The target, a SnoaL-like domain-containing protein from Mycobacteriaceae: MVVDEARLELMLARDELHALVTSYCRAVDRADYEGLREMYHPDATDSHGSFSTGGVEQFIAQLQAAQPYVRVSQHNITTTNFVVAGEKAHGEVYCLVFHTFAGPDHDVDVIIGGRYLDEYTRHDGRWKFSRRTIVADWAYQNDPSRLDFGHPSTRGSLRGKPGRDDPSIGLFCPPSG

The starting design, a 63-residue minibinder: SDFEEQQEYAEEMLEKVEKAKKKVKEKSESGSGSGSVEEAKRELQSLLVEYLMFLTFFSFDSS

The predicted pose of the binder on its target:
Amino acid sequence: MVVDEARLELMLARDELHALVTSYCRAVDRADYEGLREMYHPDATDSHGSFSTGGVEQFIAQLQAAQPYVRVSQHNITTTNFVVAGEKAHGEVYCLVFHTFAGPDHDVDVIIGGRYLDEYTRHDGRWKFSRRTIVADWAYQNDPSRLDFGHPSTRGSLRGKPGRDDPSIGLFCPPSG
Amino acid sequence: SDFEEQQEYAEEMLEKVEKAKKKVKEKSESGSGSGSVEEAKRELQSLLVEYLMFLTFFSFDSS
């Protein structure tokens, strides 16, 4: 069977877009701000600078400010719907996001079902975010948090951690030698 | 733009959180009555949840 080139390119584009949206989840959960920055379309043609709006850098600054209050962060992509047309695409990307945030007396869990409404542009052969709008479909909160790291079902397992202290750090680094 | 307004709001909320943190610390260190410290802690808790919930719904446009 012969797969025409246009259909193959569409399949590859959808696969790359899926990898982009899942990589976003890891970058946020692991505090990989440099990786996150690389996922966004730069202002490559602006003679006034490389990035002329405060969107991405201000978002990263807010994530950095919030990091000390995050006990658990887990972003999960579920349903994805992509439309690809040449060098542009958009997507409806469903998510389930779990956070536990620290408070002065007790922690709070926030669980969100939402969707990312995305626009993507292919830049230097790679798909990147051009725009992301978050739609909140529902949210549940436990106040105080019901998180239980001592639960028998997870006893003896490695503990996930927000940011760079997570056991997965280094998993994607090539062996050095 | 709406994204700039979101960022400004987030910065304002973070400032309120930091001020509330200082208030809790000051009242705890001065030996203020337990009701005064508890009230300051409840204010901080409310501001933290509001701020962190807002960041969860943060939208942006990089183009």

The site combined a helical face around target Gln62 and Tyr69, strands bearing Phe101, Val108 and Ile112, and the Pro104–His106 loop. The binder laid two helices across it, while its C-terminal loop ran alongside target Ser130–Ile134. All structures and rankings here were computed, and no affinity was measured. Every replacement was in the binder.

The variant p.Val49Ala + p.Phe60Met ranked lower than the starting design and was dropped. Val49, in helix 2, had rested against target Val108, while Phe60, in the terminal loop, had met Tyr40, Phe59 and Arg132. Both replacements removed hydrophobic bulk, but the variant could not be placed reliably, so its contacts offered no explanation.

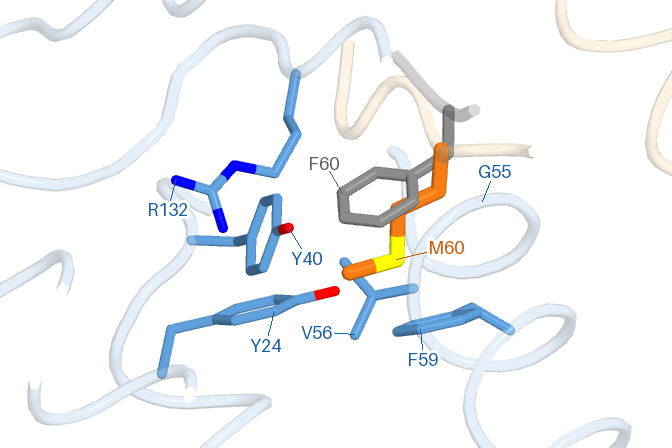
The p.Phe60Met replacement near target Tyr40, Phe59 and Arg132, with the old side chain gray, the new one orange and target residues blue. Each close-up shows one of several predicted models, with close polar atoms joined by dashes; the text goes by what most predictions agree on, which may be fewer bonds.

With p.Tyr51Trp, in helix 2, the design ranked higher and became the running best. The tyrosine had only grazed the target helix, whereas tryptophan lay against Ala65, Ala66 and Tyr69 and hydrogen-bonded to Gln62. Alanines leave room for a broad ring, and covering them probably outweighed the loss of binder Gln7's hydrogen bond to the target Gly54 backbone.

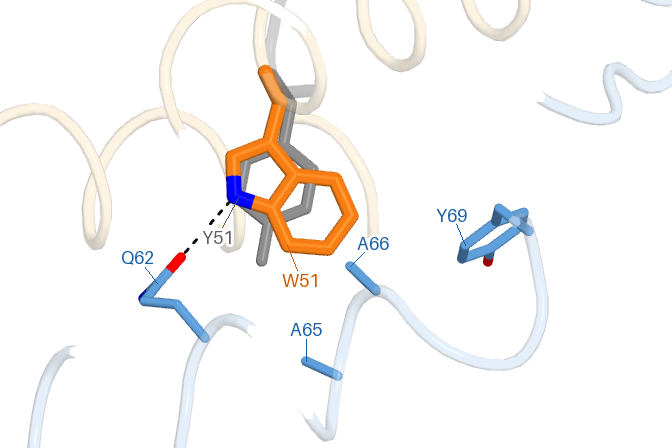
The p.Tyr51Trp replacement beside target Gln62, Ala65, Ala66 and Tyr69.

The pair p.Leu44Phe + p.Ser59Asn gave a better predicted binder and was carried forward. In helix 2, Phe44 kept leucine's contact with target Pro104 and also reached Tyr69, both natural partners for an aromatic ring. In the loop, Asn59 preserved the hydrogen bond to the target Ile134 backbone and added contact with Thr133. Binder Lys41 drew away from Pro104. Either replacement could have supplied the gain.

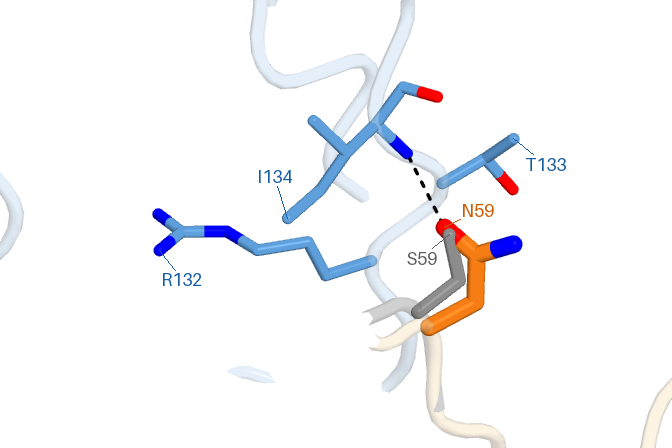
The p.Ser59Asn replacement alongside target Arg132, Thr133 and Ile134.

In helix 2, p.Glu38Gln + p.Val49Leu ranked higher, and both were kept. Glu38 had put a negative charge near target Asp105, and neutral glutamine formed a hydrogen bond there instead. The longer Leu49 reached target Phe101 as well as Val108. Relieved repulsion and fuller hydrophobic packing were both plausible causes.

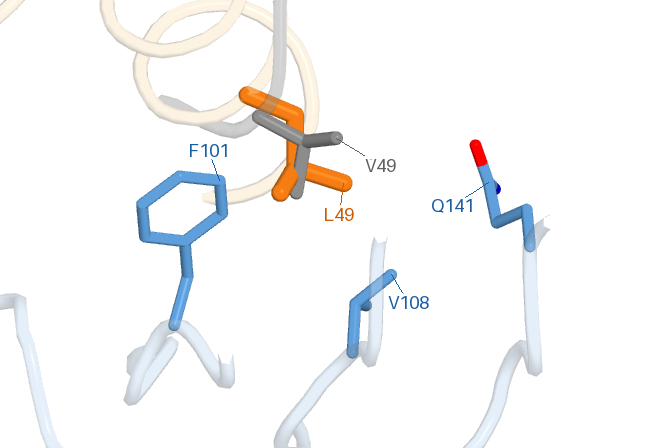
The p.Val49Leu replacement with target Phe101, Val108 and Gln141.

A poorer predicted binder came from p.Lys41Arg + p.Trp51Tyr, which was discarded. Arg41, in helix 2, hydrogen-bonded to the backbone of target Pro104, a residue lysine had only brushed. Tyr51 still hydrogen-bonded to target Gln62 but gave up the packing against Ala65, Ala66 and Tyr69. Together with the earlier single replacement, this suggested that tryptophan's value lay in the surface it covered.

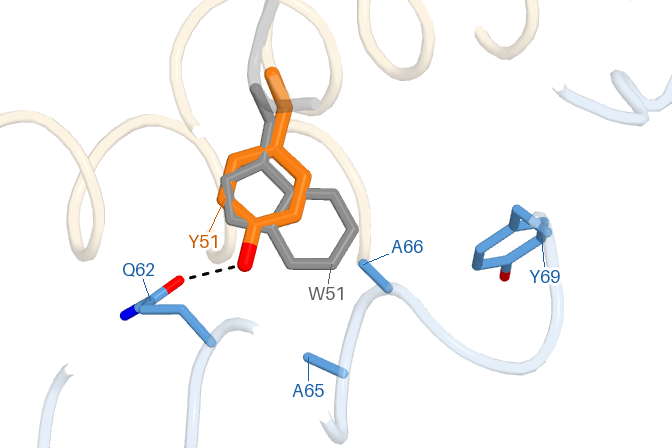
The p.Trp51Tyr replacement facing target Gln62, Ala65, Ala66 and Tyr69.

The combination p.Gln45Ser + p.Phe57Met, both in helix 2, ranked below the running best. Gln45 had hydrogen-bonded to the backbone of target Asp105 and His106 and to the His106 side chain; the shorter serine retained only contact with Pro104. Met57 stayed on target Ala136 but exchanged Ile112 for Ile134. Either the reduced reach or the altered packing may have been costly.

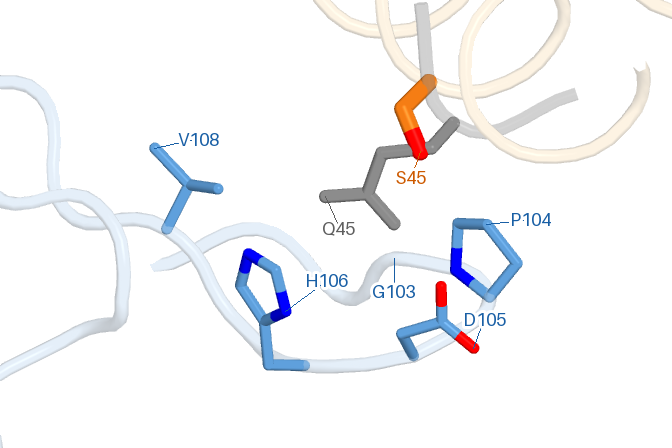
The p.Gln45Ser replacement at the target Gly103–His106 loop and Val108.

The design ranked far lower with p.Leu14Ala + p.Gln45Arg. Shortening Leu14, in helix 1, removed its contact with target Ala65. Arg45 kept a hydrogen bond to target His106 but lost those to the loop backbone. It formed a salt bridge with target Asp143, as binder Lys41 did with Asp105, yet these charge pairs did not rescue the variant. The loss could not be assigned to one position.

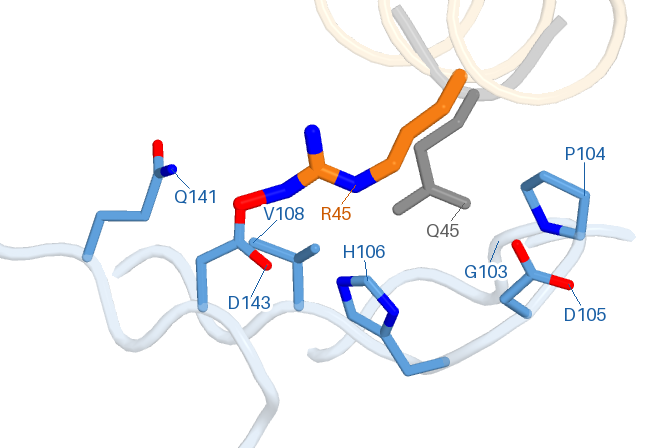
The p.Gln45Arg replacement near target Pro104, Asp105, His106 and Asp143.

On its own, p.Phe60Tyr left the ranking about level and was not adopted. Tyrosine kept the contact with target Tyr40 and the backbone pairing with Arg132, and traded packing against Arg132 for Gly55, Val56, Ser130 and Arg131. Either ring apparently suited this loop position.

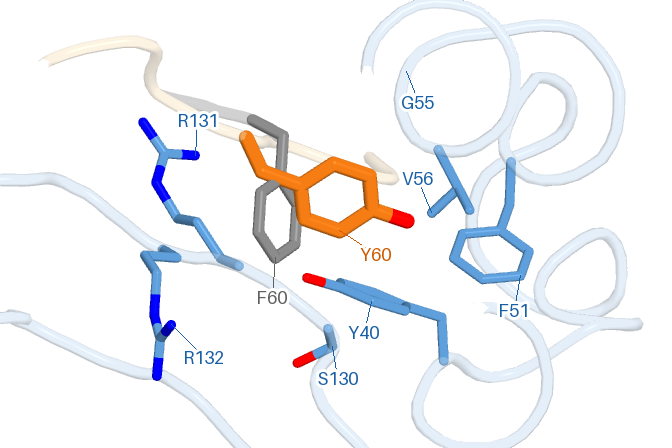
The p.Phe60Tyr replacement among target Tyr40, Val56, Ser130, Arg131 and Arg132.

The variant p.Gln7Ile + p.Phe58Met ranked higher and took over as the running best. In helix 1, Ile7 added target Phe59 to the existing Gln58 contact, and Met58, in the loop, stayed against that same ring. Binder Phe3 now joined them, while binder Ser62 settled against target Ser130. A fuller hydrophobic cluster around Phe59 was a reasonable explanation, though neither replacement was tested alone.

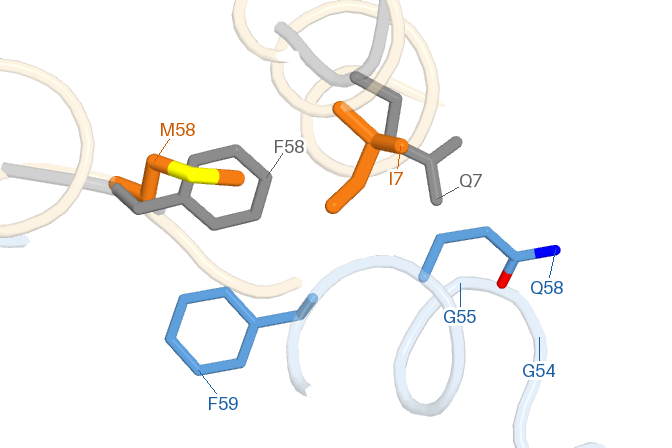
The p.Gln7Ile and p.Phe58Met replacements around target Gly54, Gly55, Gln58 and Phe59.

No real change in rank followed p.Lys22Ala + p.Ser28Glu, and neither was kept. These helix 1 positions made no lasting contact with the target before or after, which probably explained the indifference to their charge.

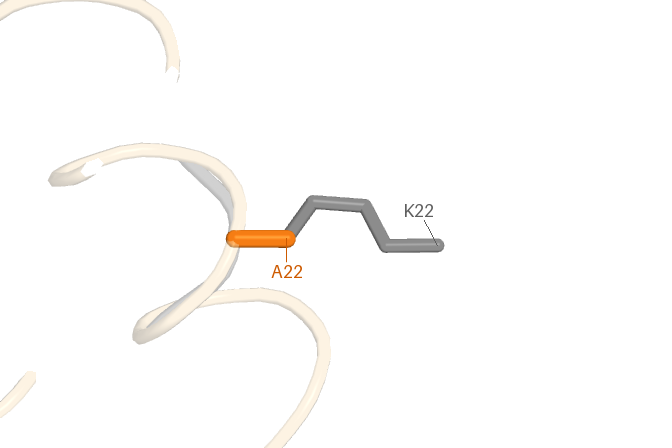
The p.Lys22Ala replacement, with no target residue near enough to draw.

Together, p.Phe57Leu + p.Phe60Tyr made a better predicted binder and were carried forward. Leu57, at the end of helix 2, held target Ile112 but let go of Ala136, and binder Thr56 lost its Ile112 contact. Tyr60 again traded packing against target Arg132 for neighbours including Val56 and Ser130, with its backbone pairing intact. Its earlier neutrality hinted at Leu57 or the combination, but the background had since changed, and the contacts did not clearly explain the gain.

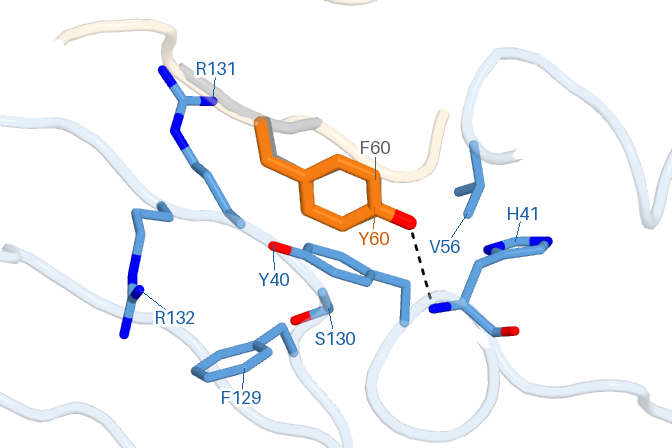
The p.Phe60Tyr replacement with target Tyr40, Val56 and Phe129–Arg132.

The pair p.Tyr9Glu + p.Gly33Ser ranked about the same and was set aside. Neither position, one in helix 1 and one in the connecting loop, engaged the target consistently in either form.

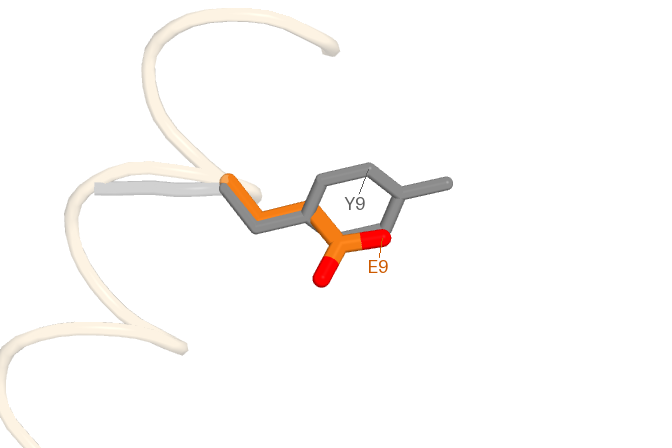
The p.Tyr9Glu replacement, with no target residue within drawing range.

Near the C terminus, p.Ser62Pro made little difference to the ranking and was not retained. Serine had touched target His41 and hydrogen-bonded to the Ser130 backbone. Proline, lacking both an amide hydrogen and a hydroxyl, lost those interactions. A new salt bridge from binder Asp61 to target Arg131, and binder Tyr60's renewed packing against Arg132, may have compensated.

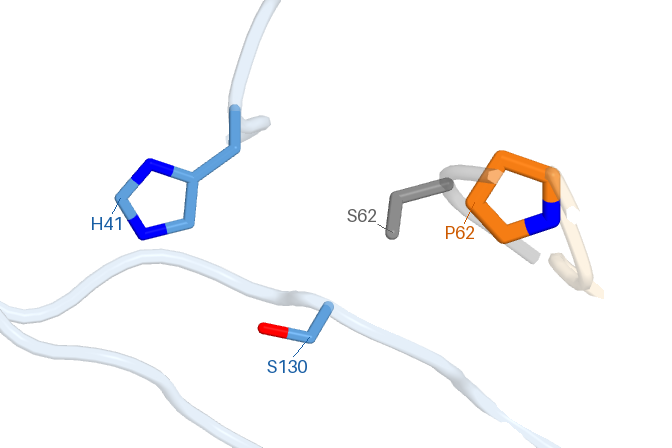
The p.Ser62Pro replacement next to target His41 and Ser130.

With p.Leu14His, the rank was essentially unchanged, and the running best stood. By now Leu14 only skimmed target Gln62 and Ala65, and histidine did likewise, consistent with a position on the rim of the interface.

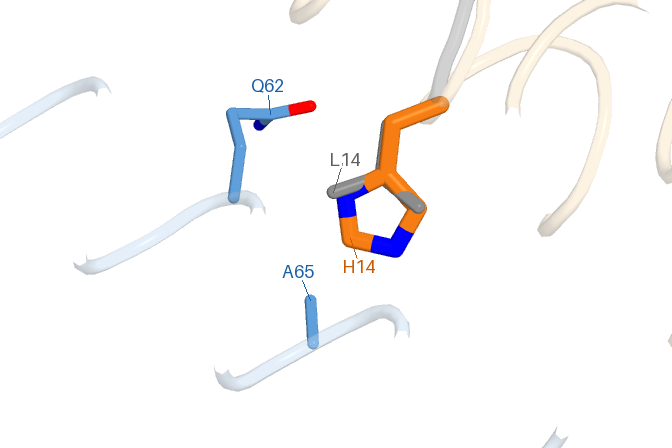
The p.Leu14His replacement opposite target Gln62 and Ala65.

A far poorer predicted binder resulted from p.Leu14His + p.Leu52Asn. His14 remained peripheral and had been neutral alone, which implicated Asn52. In helix 2, leucine had bridged target Ala66 and Phe101, whereas asparagine touched only Phe101. A polar amide in this hydrophobic spot probably shed water without finding a hydrogen-bond partner. The salt bridge between binder Asp61 and target Arg131 reappeared but did not offset the loss.

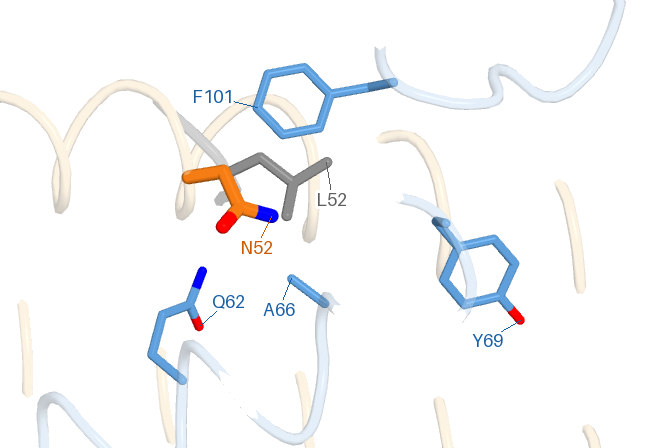
The p.Leu52Asn replacement amid target Gln62, Ala66, Tyr69 and Phe101.

In helix 2, p.Glu43Arg + p.Gln45Leu ranked on a par with the running best and was not kept. Position 43 stayed clear of the target. Leu45 forfeited the hydrogen bonds to the target loop but lay against Pro104 and Val108, while binder Lys41 moved onto the loop and formed a salt bridge with Asp105. Glutamine's hydrogen bonds thus seemed replaceable when other contacts filled in.

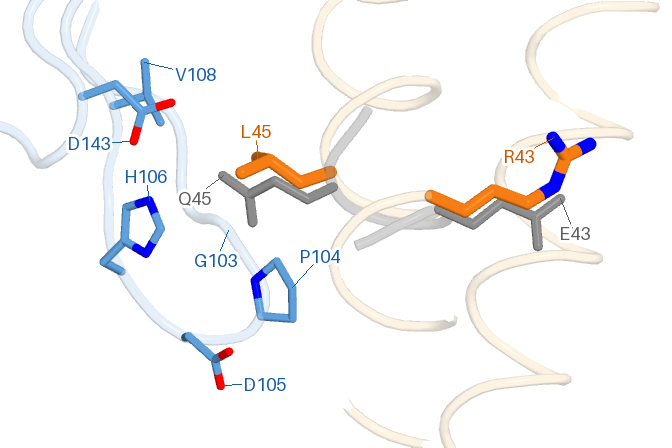
The p.Gln45Leu and p.Glu43Arg replacements, shown with target Pro104–His106, Val108 and Asp143.

The ranking held about steady for p.Leu14His + p.Ser36Ala, which was also left behind. His14 again only brushed target Gln62 and Ala65, and position 36, at the start of helix 2, remained outside the interface. Binder Met53 gained contact with target Phe101, to no evident benefit.

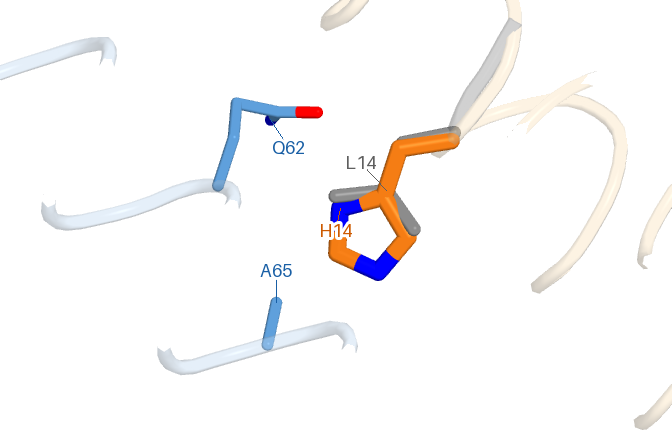
The p.Leu14His replacement near target Gln62 and Ala65.

The variant p.Glu11Tyr + p.Leu48Phe ranked lower and was dropped. Tyr11, in helix 1, leaned on target Gln58 and Gln62, which glutamate had scarcely reached. Phe48, in helix 2, extended from target Tyr69 to Phe101–Pro104, but binder Leu49 lost its contact with Phe101. Crowding was a possible cause, although the two replacements were not separated.

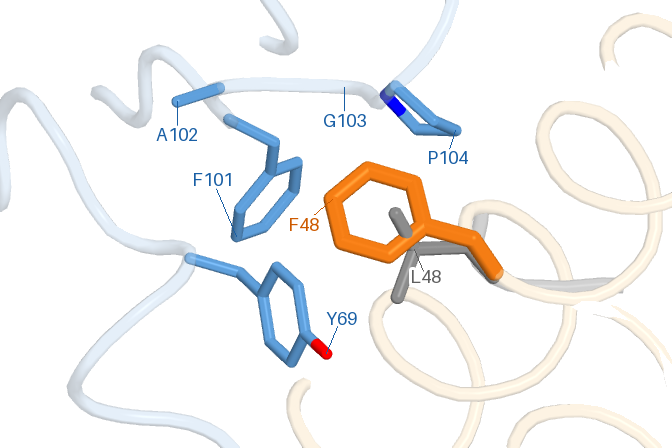
The p.Leu48Phe replacement beside target Tyr69 and Phe101–Pro104.

The best design overall combined p.Gln7Ile + p.Glu38Gln + p.Leu44Phe + p.Val49Leu + p.Tyr51Trp + p.Phe57Leu + p.Phe58Met + p.Ser59Asn + p.Phe60Tyr. It ranked far higher than the start, with a confidently predicted interface.

Its sequence: SDFEEQIEYAEEMLEKVEKAKKKVKEKSESGSGSGSVQEAKREFQSLLLEWLMFLTLMNYDSS

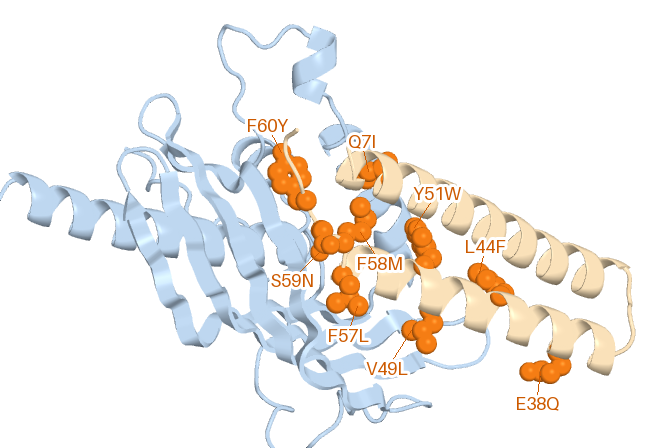
The final complex, with the target pale blue, the binder pale orange and side chains that differ from the start as orange spheres.

For this target, the predictions favored a hydrophobic helix 2. The clearest preferences were binder Trp51, spread over target Ala65, Ala66 and Tyr69, and nonpolar Leu52 between Ala66 and Phe101. With less certainty, since they arrived in pairs, they favored binder Phe44 against target Tyr69 and Pro104, Leu49 against Phe101, Leu57 against Ile112, and Ile7 and Met58 around Phe59. A neutral residue at binder position 38 also looked sensible near target Asp105, although its hydrogen bond was absent from the final model.

Binder position 45 accepted glutamine or leucine against the Pro104 loop. In the terminal loop, the best design had Asn59 bonded to the target Ile134 backbone and an aromatic residue at 60, paired through its backbone with Arg132.

The predictions argued most clearly against a polar residue at binder position 52 or a smaller ring at 51. Serine or arginine at 45, alanine at 14 or 49, methionine at 57 or 60, and larger rings at 11 and 48 appeared only in lower-ranked pairs and merit caution. Extra salt bridges brought no evident gain, and changes away from the interface left predicted binding about where it was.